# Side-chain swaps in a minibinder against a fungal RlpA-like protein

The target was an RlpA-like double-psi beta-barrel domain-containing protein from Agaricales, and the binder was a helical miniprotein of 71 residues.

Target sequence: MVNTKSFFATLAALSLSIGSATAFTGRASWDVLGTKPCPIECDKNLDYRVALPITLFPNGERCCERVHVQYQDRGIDVTFTDLCLSCANSFNISLSHQAFSQIADLKLGQIYPVDWTFFPKA

Starting binder: SLAAMRAQITPETSEEVKELLFRYLKRKYRPGGVPKTDAQIRRRALKIFRENGSDPVWFVKARNYLKRYLQ

This is the structural model for those sequences.
Amino acid sequence: MVNTKSFFATLAALSLSIGSATAFTGRASWDVLGTKPCPIECDKNLDYRVALPITLFPNGERCCERVHVQYQDRGIDVTFTDLCLSCANSFNISLSHQAFSQIADLKLGQIYPVDWTFFPKA
Amino acid sequence: SLAAMRAQITPETSEEVKELLFRYLKRKYRPGGVPKTDAQIRRRALKIFRENGSDPVWFVKARNYLKRYLQ
């Protein structure tokens, strides 16, 4: 008989892993991004940036953290530096044009679906 | 609390947020993006407010963010 206790523990671990390593899915657009809501030290990383929904991170939680953004078979790593006021009640994001152009033609304006997740802090 | 956040939404604070949005967008687009007129920028500010301004969480957080950004 297969060890059912080990099997349940594995399933529980996978469930916790999914819950703690959540990838979010939404639309990504590009725009002029600011850096002002974050600590001054991340202001210096200007080219590859993302604005995240204001209602998810209203106090700048996780500001300056790295975010992986995936579109189809293309990905880009960006710094969370701004809040997206038009992205509320969604998992939509806004990228700097430099970041967006690495994964899609700027002429598209926006792309969907886009998966994004925070990197573990180094 | 949600009730405290909802209480912050008044005609006076709503007009304040619309104006803060306008100033925020104007500063955001000024440095060299596609040229936009004040009328275009105000129209976008009003659209953002129309779509989000009845949500108490959005209202309080946006108002606080915009005030900090524009100081």

The site on the target combined a hydrophobic patch (P37, I54, P58, L83 and L85), the acidic residues D31 and D82, and flanking loops that included V32 and N89. From helix 4 of the starting binder, Y65 lay across the patch, with W58, K61 and L66 alongside. Binder Y24, K28 and Y29 made contacts from helix 2, while R44 in helix 3 formed a salt bridge with target D31.

All structures and binding effects described here were computed, and none was measured. Each mutant was built from the current lead, the best design up to that point, and compared with it.

## A62V/Y65F

Following A62V/Y65F, predicted binding was enhanced, and this mutant became the current lead. Both swaps lay in helix 4. Alanine at 62 had only grazed target I54 and L85, whereas valine packed against them. F65 gave up the tyrosine's hydrogen bond to target D82 and its contact with L85, but kept P37, I54 and L83 and reached F57. Closer nonpolar packing may have helped, although neither swap could be credited alone.

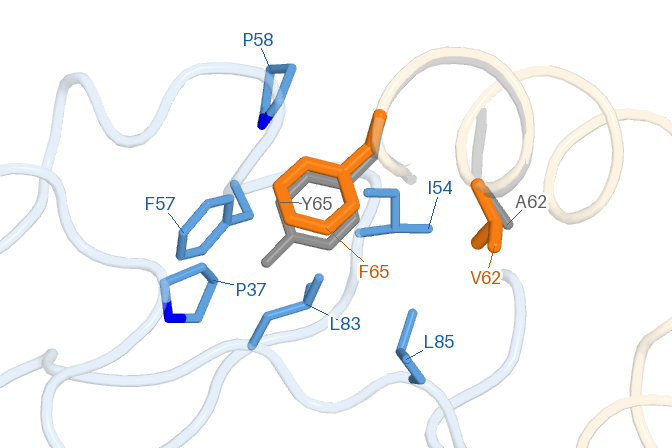
Y65F and A62V beside target P37, I54, F57, P58, L83 and L85, with the old binder overlaid on the new pose (old side chains gray, new ones orange, target residues blue). Here and below, any dashes link polar atoms that lie close in one sampled model; the text follows the consensus of the predictions, so the two can differ.

## D55N/R68V

Calculations indicated that D55N/R68V strongly disfavored complex formation, so the lead stood. In helix 4, R68 had hydrogen-bonded to target N59 and the backbone of P58. Valine, short and nonpolar, found no lasting partner. The new hydrogen bond from binder loop residue N55 to target N89 apparently did not compensate.

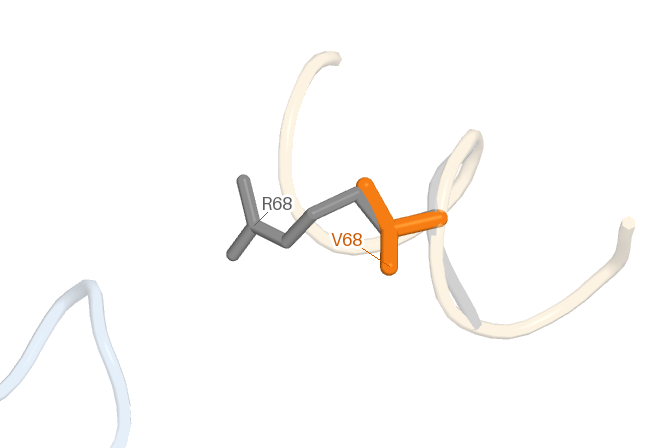
R68V, with the old binder overlaid on the new pose and no target residue near enough to draw.

## K28M/D55E

The predicted affinity of K28M/D55E came out far behind the lead's, and the mutant could not be docked reliably. K28 had formed a salt bridge with target D82, which methionine cannot do despite its similar length. Binder D55 had only brushed target N89, making the lost charge the likelier cause.

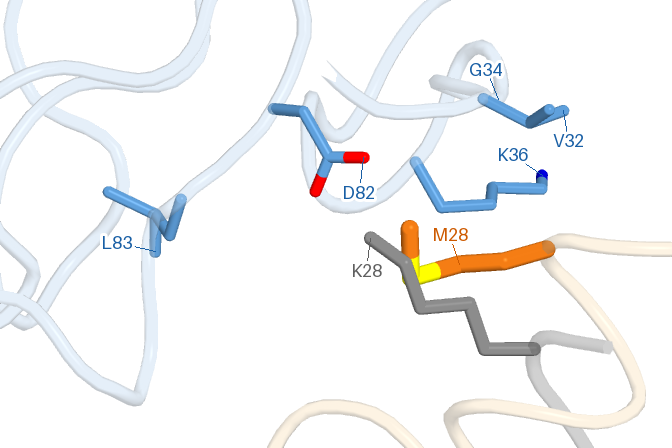
K28M near target V32, G34, K36, D82 and L83.

## V57N/W58L/F65I

With V57N/W58L/F65I, modelled binding fell sharply. In helix 4, N57 lost the valine's packing on target N89. L58 touched target I54, A88 and N89, but had no indole NH to donate the tryptophan's hydrogen bond to the L85 backbone. I65 exchanged target L83 for P58. Any of these losses could have contributed, and the mutant was discarded.

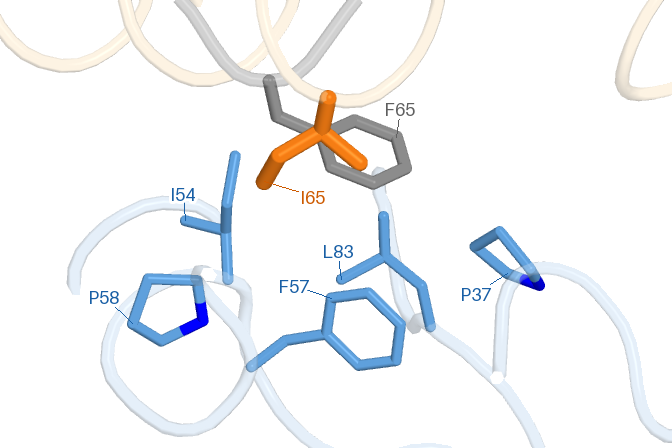
F65I among target P37, I54, F57, P58 and L83.

## V57A/K61L

V57A/K61L was calculated to disfavor the complex and was not kept. A57 hardly reached target N89, and L61 retained target I54 but lost the lysine's contact with T55. Binder N52 also lost its hydrogen bond to the backbone of target A88. Shortening both side chains probably thinned the packing along helix 4.

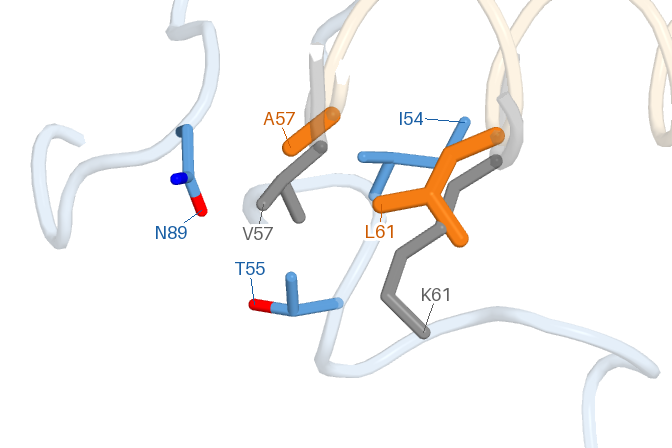
K61L and V57A beside target I54, T55 and N89.

## K28R/V57A/F65H

Set against the lead, K28R/V57A/F65H fell far behind in predicted affinity. R28 preserved the salt bridge to target D82 and added a hydrogen bond to the V32 backbone. However, A57 lost target N89, and H65 lost target F57. A smaller, more polar ring was plausibly a poorer match for the hydrophobic patch.

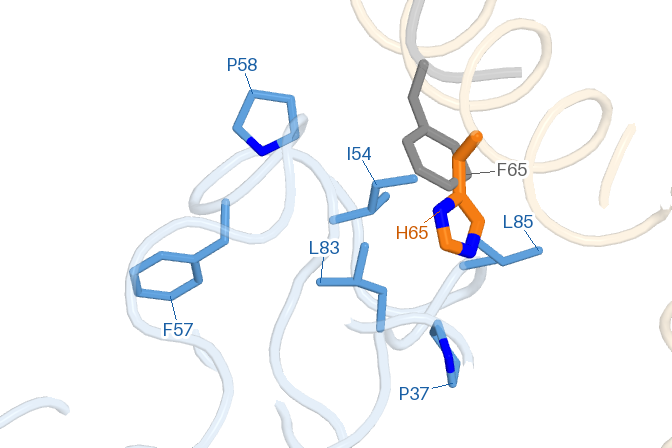
F65H among target P37, I54, F57, P58, L83 and L85.

## P31A/V62A

After P31A/V62A, predicted binding improved, and this mutant became the current lead. Returning to alanine at 62 loosened the contact with target I54 and L85, so the valine's packing had not been essential. Position 31 in helix 2 had no persistent target contact as either residue. Elsewhere in that helix, binder L21 now packed on target L85, and Y24 and Y29 hydrogen-bonded to target D82 and D31, respectively. Removing a proline, which lacks a backbone NH, may have let the helix settle differently.

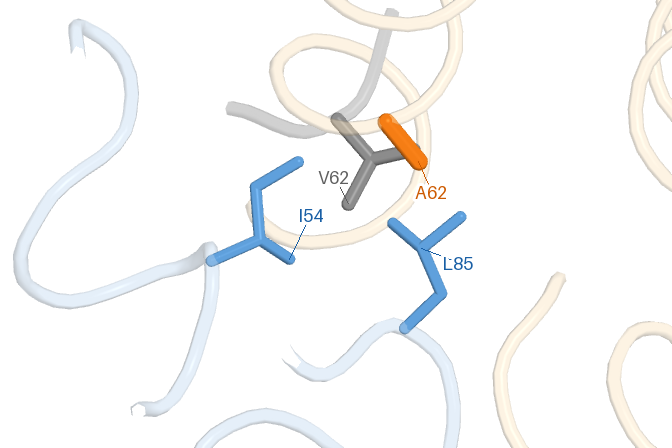
V62A next to target I54 and L85.

## R44K/A62M/L66S

The calculations weighed heavily against complex formation by R44K/A62M/L66S, and it was dropped. K44 kept its positive charge but scarcely reached target D31, so the salt bridge was lost. M62 packed on target L85, while the small, polar S66 abandoned that same residue. The added methionine contact apparently could not repay the losses.

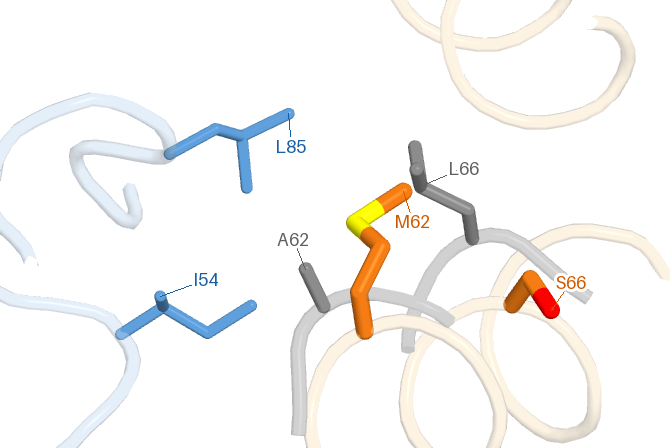
A62M and L66S near target I54 and L85.

## I48F/K61V

In predicted affinity, I48F/K61V trailed the lead by a wide margin. From helix 3, F48 touched target L85 as well as S86, but binder L21 lost L85. V61 packed on target I54 and P58, yet gave up the lysine's packing on T55 and its hydrogen bond to that residue's backbone. Valine may have been too short here, and its beta-branched shape also suits helices poorly.

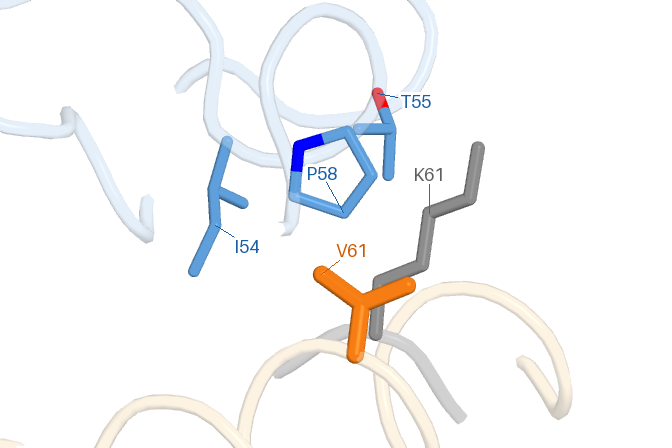
K61V beside target I54, T55 and P58.

## V34E/I48F

Following V34E/I48F, computed binding was greatly reduced, and the lead was retained. Binder loop residue 34 still packed on target V32, and residue 48 on target S86, so the contacts did not explain the drop. I48F had now appeared in two much poorer mutants, which cast suspicion on the bulky ring without isolating it.

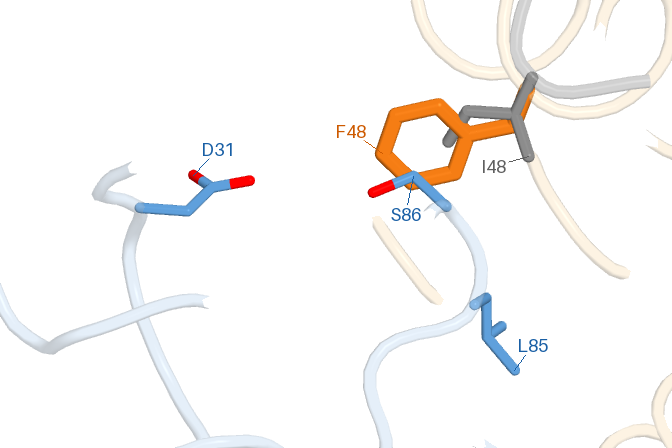
I48F near target D31, L85 and S86.

## K28M/D55Y/Y69D

Calculations indicated that K28M/D55Y/Y69D strongly disfavored association, and no dependable pose emerged. Methionine again removed the charge that had paired with target D82. The other swaps put a large ring where binder D55 had skimmed target N89 and removed the ring that had rested on target K36. This mutant was also set aside.

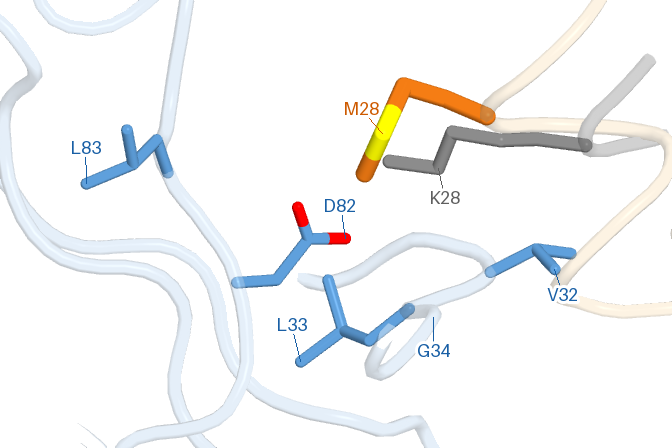
K28M near target V32, L33, G34, D82 and L83, with the mutant overlaid on the earlier design's pose.

## R30E/K61Y/F65Y

The predicted affinity of R30E/K61Y/F65Y came out ahead, making it the current lead. Y61 lost the lysine's hydrogen bond to the backbone of target T55 but spread across I54, T55 and P58, a surface well suited to a broad ring. Y65 packed on the same target residues as F65 had: P37, I54, L83 and L85. Position 30 in helix 2 stayed clear of the target, although glutamate lowered the binder's positive charge.

The newer helix 2 contacts of binder L21, Y24 and Y29 disappeared, so they too were dispensable. Wider packing at 61 was a plausible source of the gain, but the three swaps were not separated.

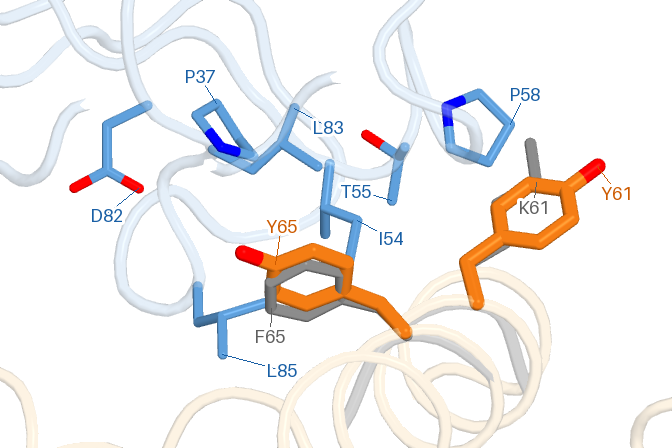
F65Y and K61Y against target P37, I54, T55, P58, D82, L83 and L85.

## Y61R/A62V

With Y61R/A62V, predicted binding dropped steeply, and the lead stood. R61 hydrogen-bonded to the backbone of target T55, but of the tyrosine's packing partners it kept only P58. Binder V57 and W58 also lost target T55, while V62 packed on I54. The result suggested that nonpolar coverage here was worth more than a hydrogen bond.

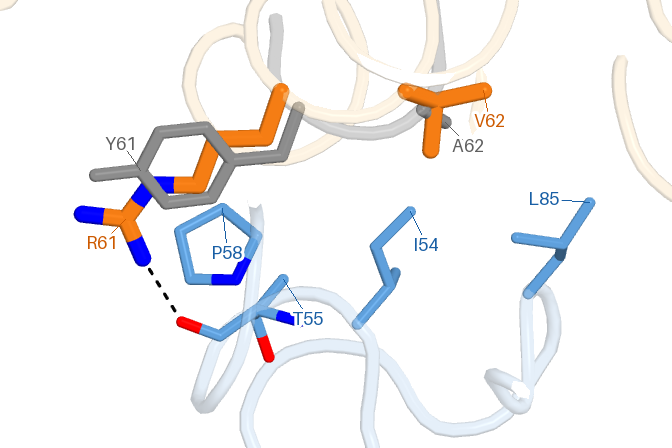
Y61R and A62V beside target I54, T55, P58 and L85.

## V34W/Y61L

V34W/Y61L was calculated to be roughly neutral toward complex formation and did not replace the lead. L61 covered target I54, T55 and P58, as tyrosine had, and W34 added target W30 to its contact with V32. An aromatic ring at 61 therefore seemed optional, unless W34 was masking a loss. In the poorer V57A/K61L mutant, leucine had touched only I54, so its fit appeared to depend on its surroundings.

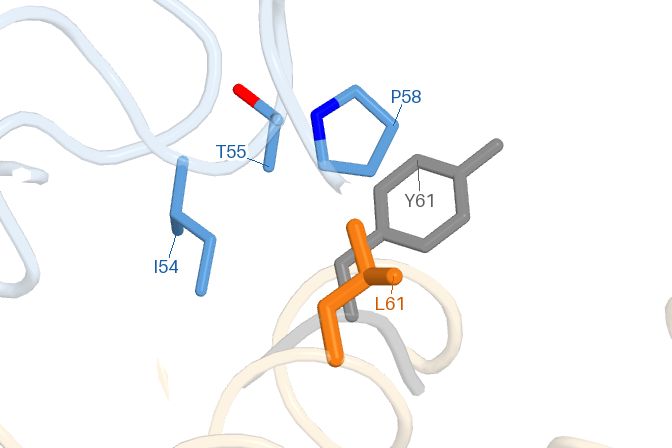
Y61L against target I54, T55 and P58.

## Y29Q/R44A

For Y29Q/R44A, predicted affinity lagged far behind the lead's. Q29 lost the tyrosine's packing on target V32, and A44 could not form the salt bridge to target D31. The binder shifted, also breaking the link between its K28 and target D82. The two original side chains may have jointly held the binder against this target loop.

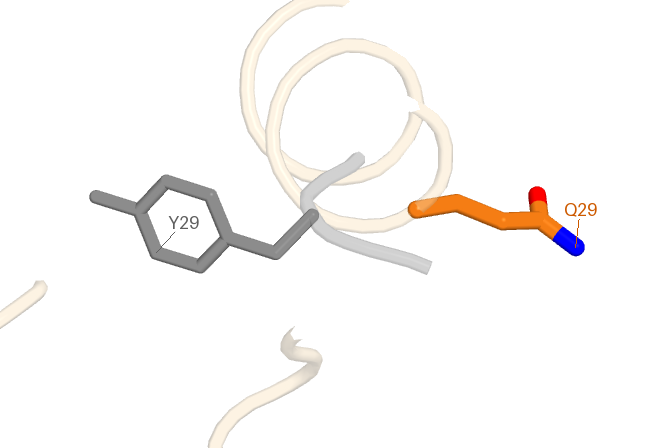
Y29Q, with the old binder overlaid on the new pose and no target residue within drawing range.

## K28R/E30R/D55N

After K28R/E30R/D55N, modelled binding was reduced, and the swaps were not kept. R28 still packed on target L33 and paired with D82, N55 still packed on and hydrogen-bonded to target N89, and position 30 remained out of contact. The contacts thus offered no explanation, although the binder had become more positively charged.

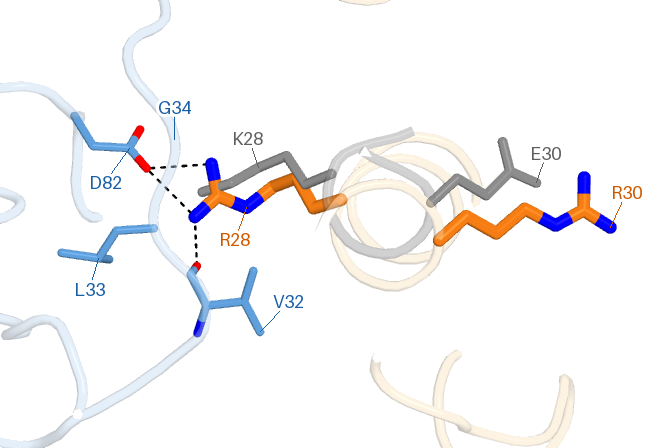
K28R and E30R, shown with target V32, L33, G34 and D82.

## K28A/Y65L

The calculations indicated that K28A/Y65L greatly disfavored the complex, leaving its pose uncertain and the lead unchanged. Alanine removed the side chain that had packed on target L33 and paired with D82. Leucine replaced the ring that had spanned target P37, I54, L83 and L85. Either swap might have been enough.

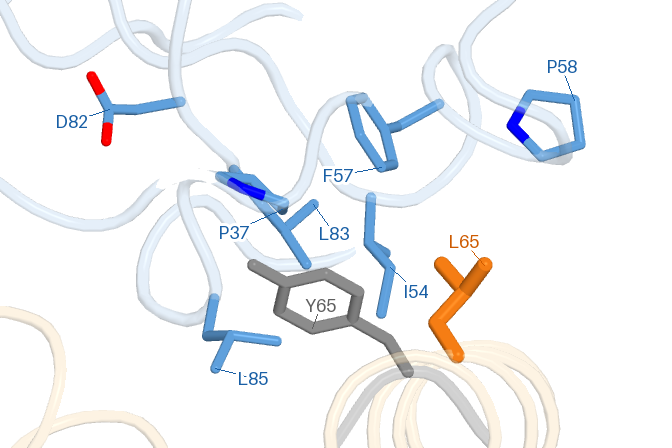
Y65L near target P37, I54, F57, P58, D82, L83 and L85.

## K28A/I48V

K28A/I48V came out far behind the lead in predicted affinity and likewise gave no reliable pose. I48V trimmed just one carbon from a side chain resting on target S86. The more drastic change was again at 28, where every uncharged replacement had coincided with uncertain docking. This pattern pointed to the salt bridge with target D82.

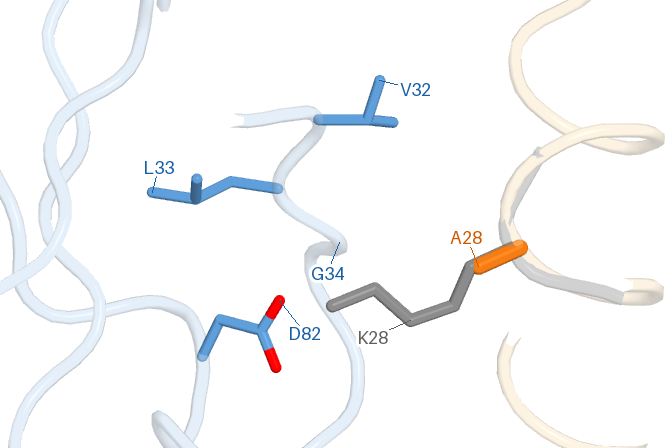
K28A near target V32, L33, G34 and D82, with the mutant overlaid on the earlier design's pose.

## V57Q/Y65W

Following V57Q/Y65W, predicted binding was much weaker, so the lead was retained. Q57 lost the valine's packing on target T55 and only grazed N89. Despite its larger ring, W65 kept just target P37 and L83, losing I54 and L85. The indole probably fitted the patch less well than a six-membered ring.

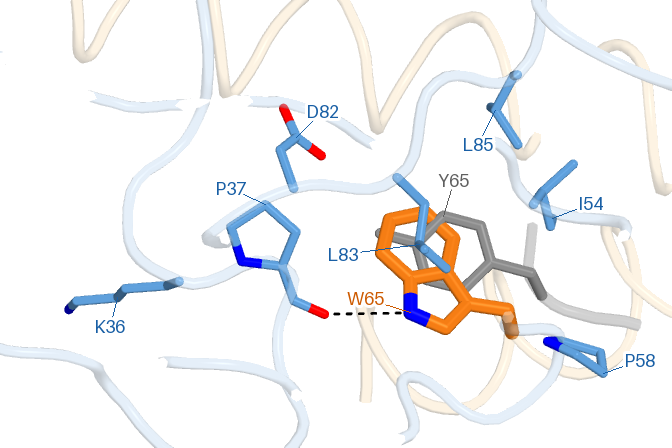
Y65W among target K36, P37, I54, P58, D82, L83 and L85.

## The final design

The best design overall was the one produced by R30E/K61Y/F65Y. Because positions 62 and 65 had returned to their original residues, it differed from the start only by R30E/P31A/K61Y. Its predicted binding was far better than the starting binder's, and its interface was modelled with confidence.

Final binder: SLAAMRAQITPETSEEVKELLFRYLKRKYEAGGVPKTDAQIRRRALKIFRENGSDPVWFVYARNYLKRYLQ

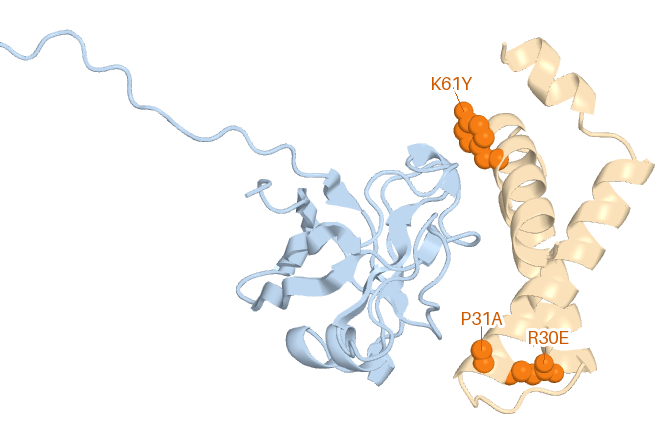
The final complex, with the target in pale blue, the binder in pale orange and the side chains that differ from the start as orange spheres.

## What this target wanted from a binder

The predictions favored a hydrophobic face on helix 4. They preferred tyrosine or phenylalanine at binder position 65, over target P37, I54, L83 and L85, and tyrosine or possibly leucine at 61, covering target I54, T55 and P58. Around these, the best design kept V57 against target T55, W58 hydrogen-bonded to the L85 backbone, and Y24 and L66 on L85 itself. Alanine sufficed at 62.

The calculations also favored two salt bridges, from binder K28 to target D82 and from binder R44 to target D31. Supporting contacts came from binder Y29 and V34 on target V32, binder I48 on target S86, and hydrogen bonds from binder N52 and D55 to the target's A88 backbone and N89. Glutamate at binder position 30 and alanine at 31 accompanied predicted gains without touching the target.

Since every mutant combined swaps, the warnings were inferences from patterns. The predictions argued most clearly against an uncharged residue at 28. They also disfavored mutants with a shorter side chain at 44, phenylalanine at 48, a small or polar residue at 57, valine or arginine at 61, or an aliphatic residue, histidine or tryptophan at 65.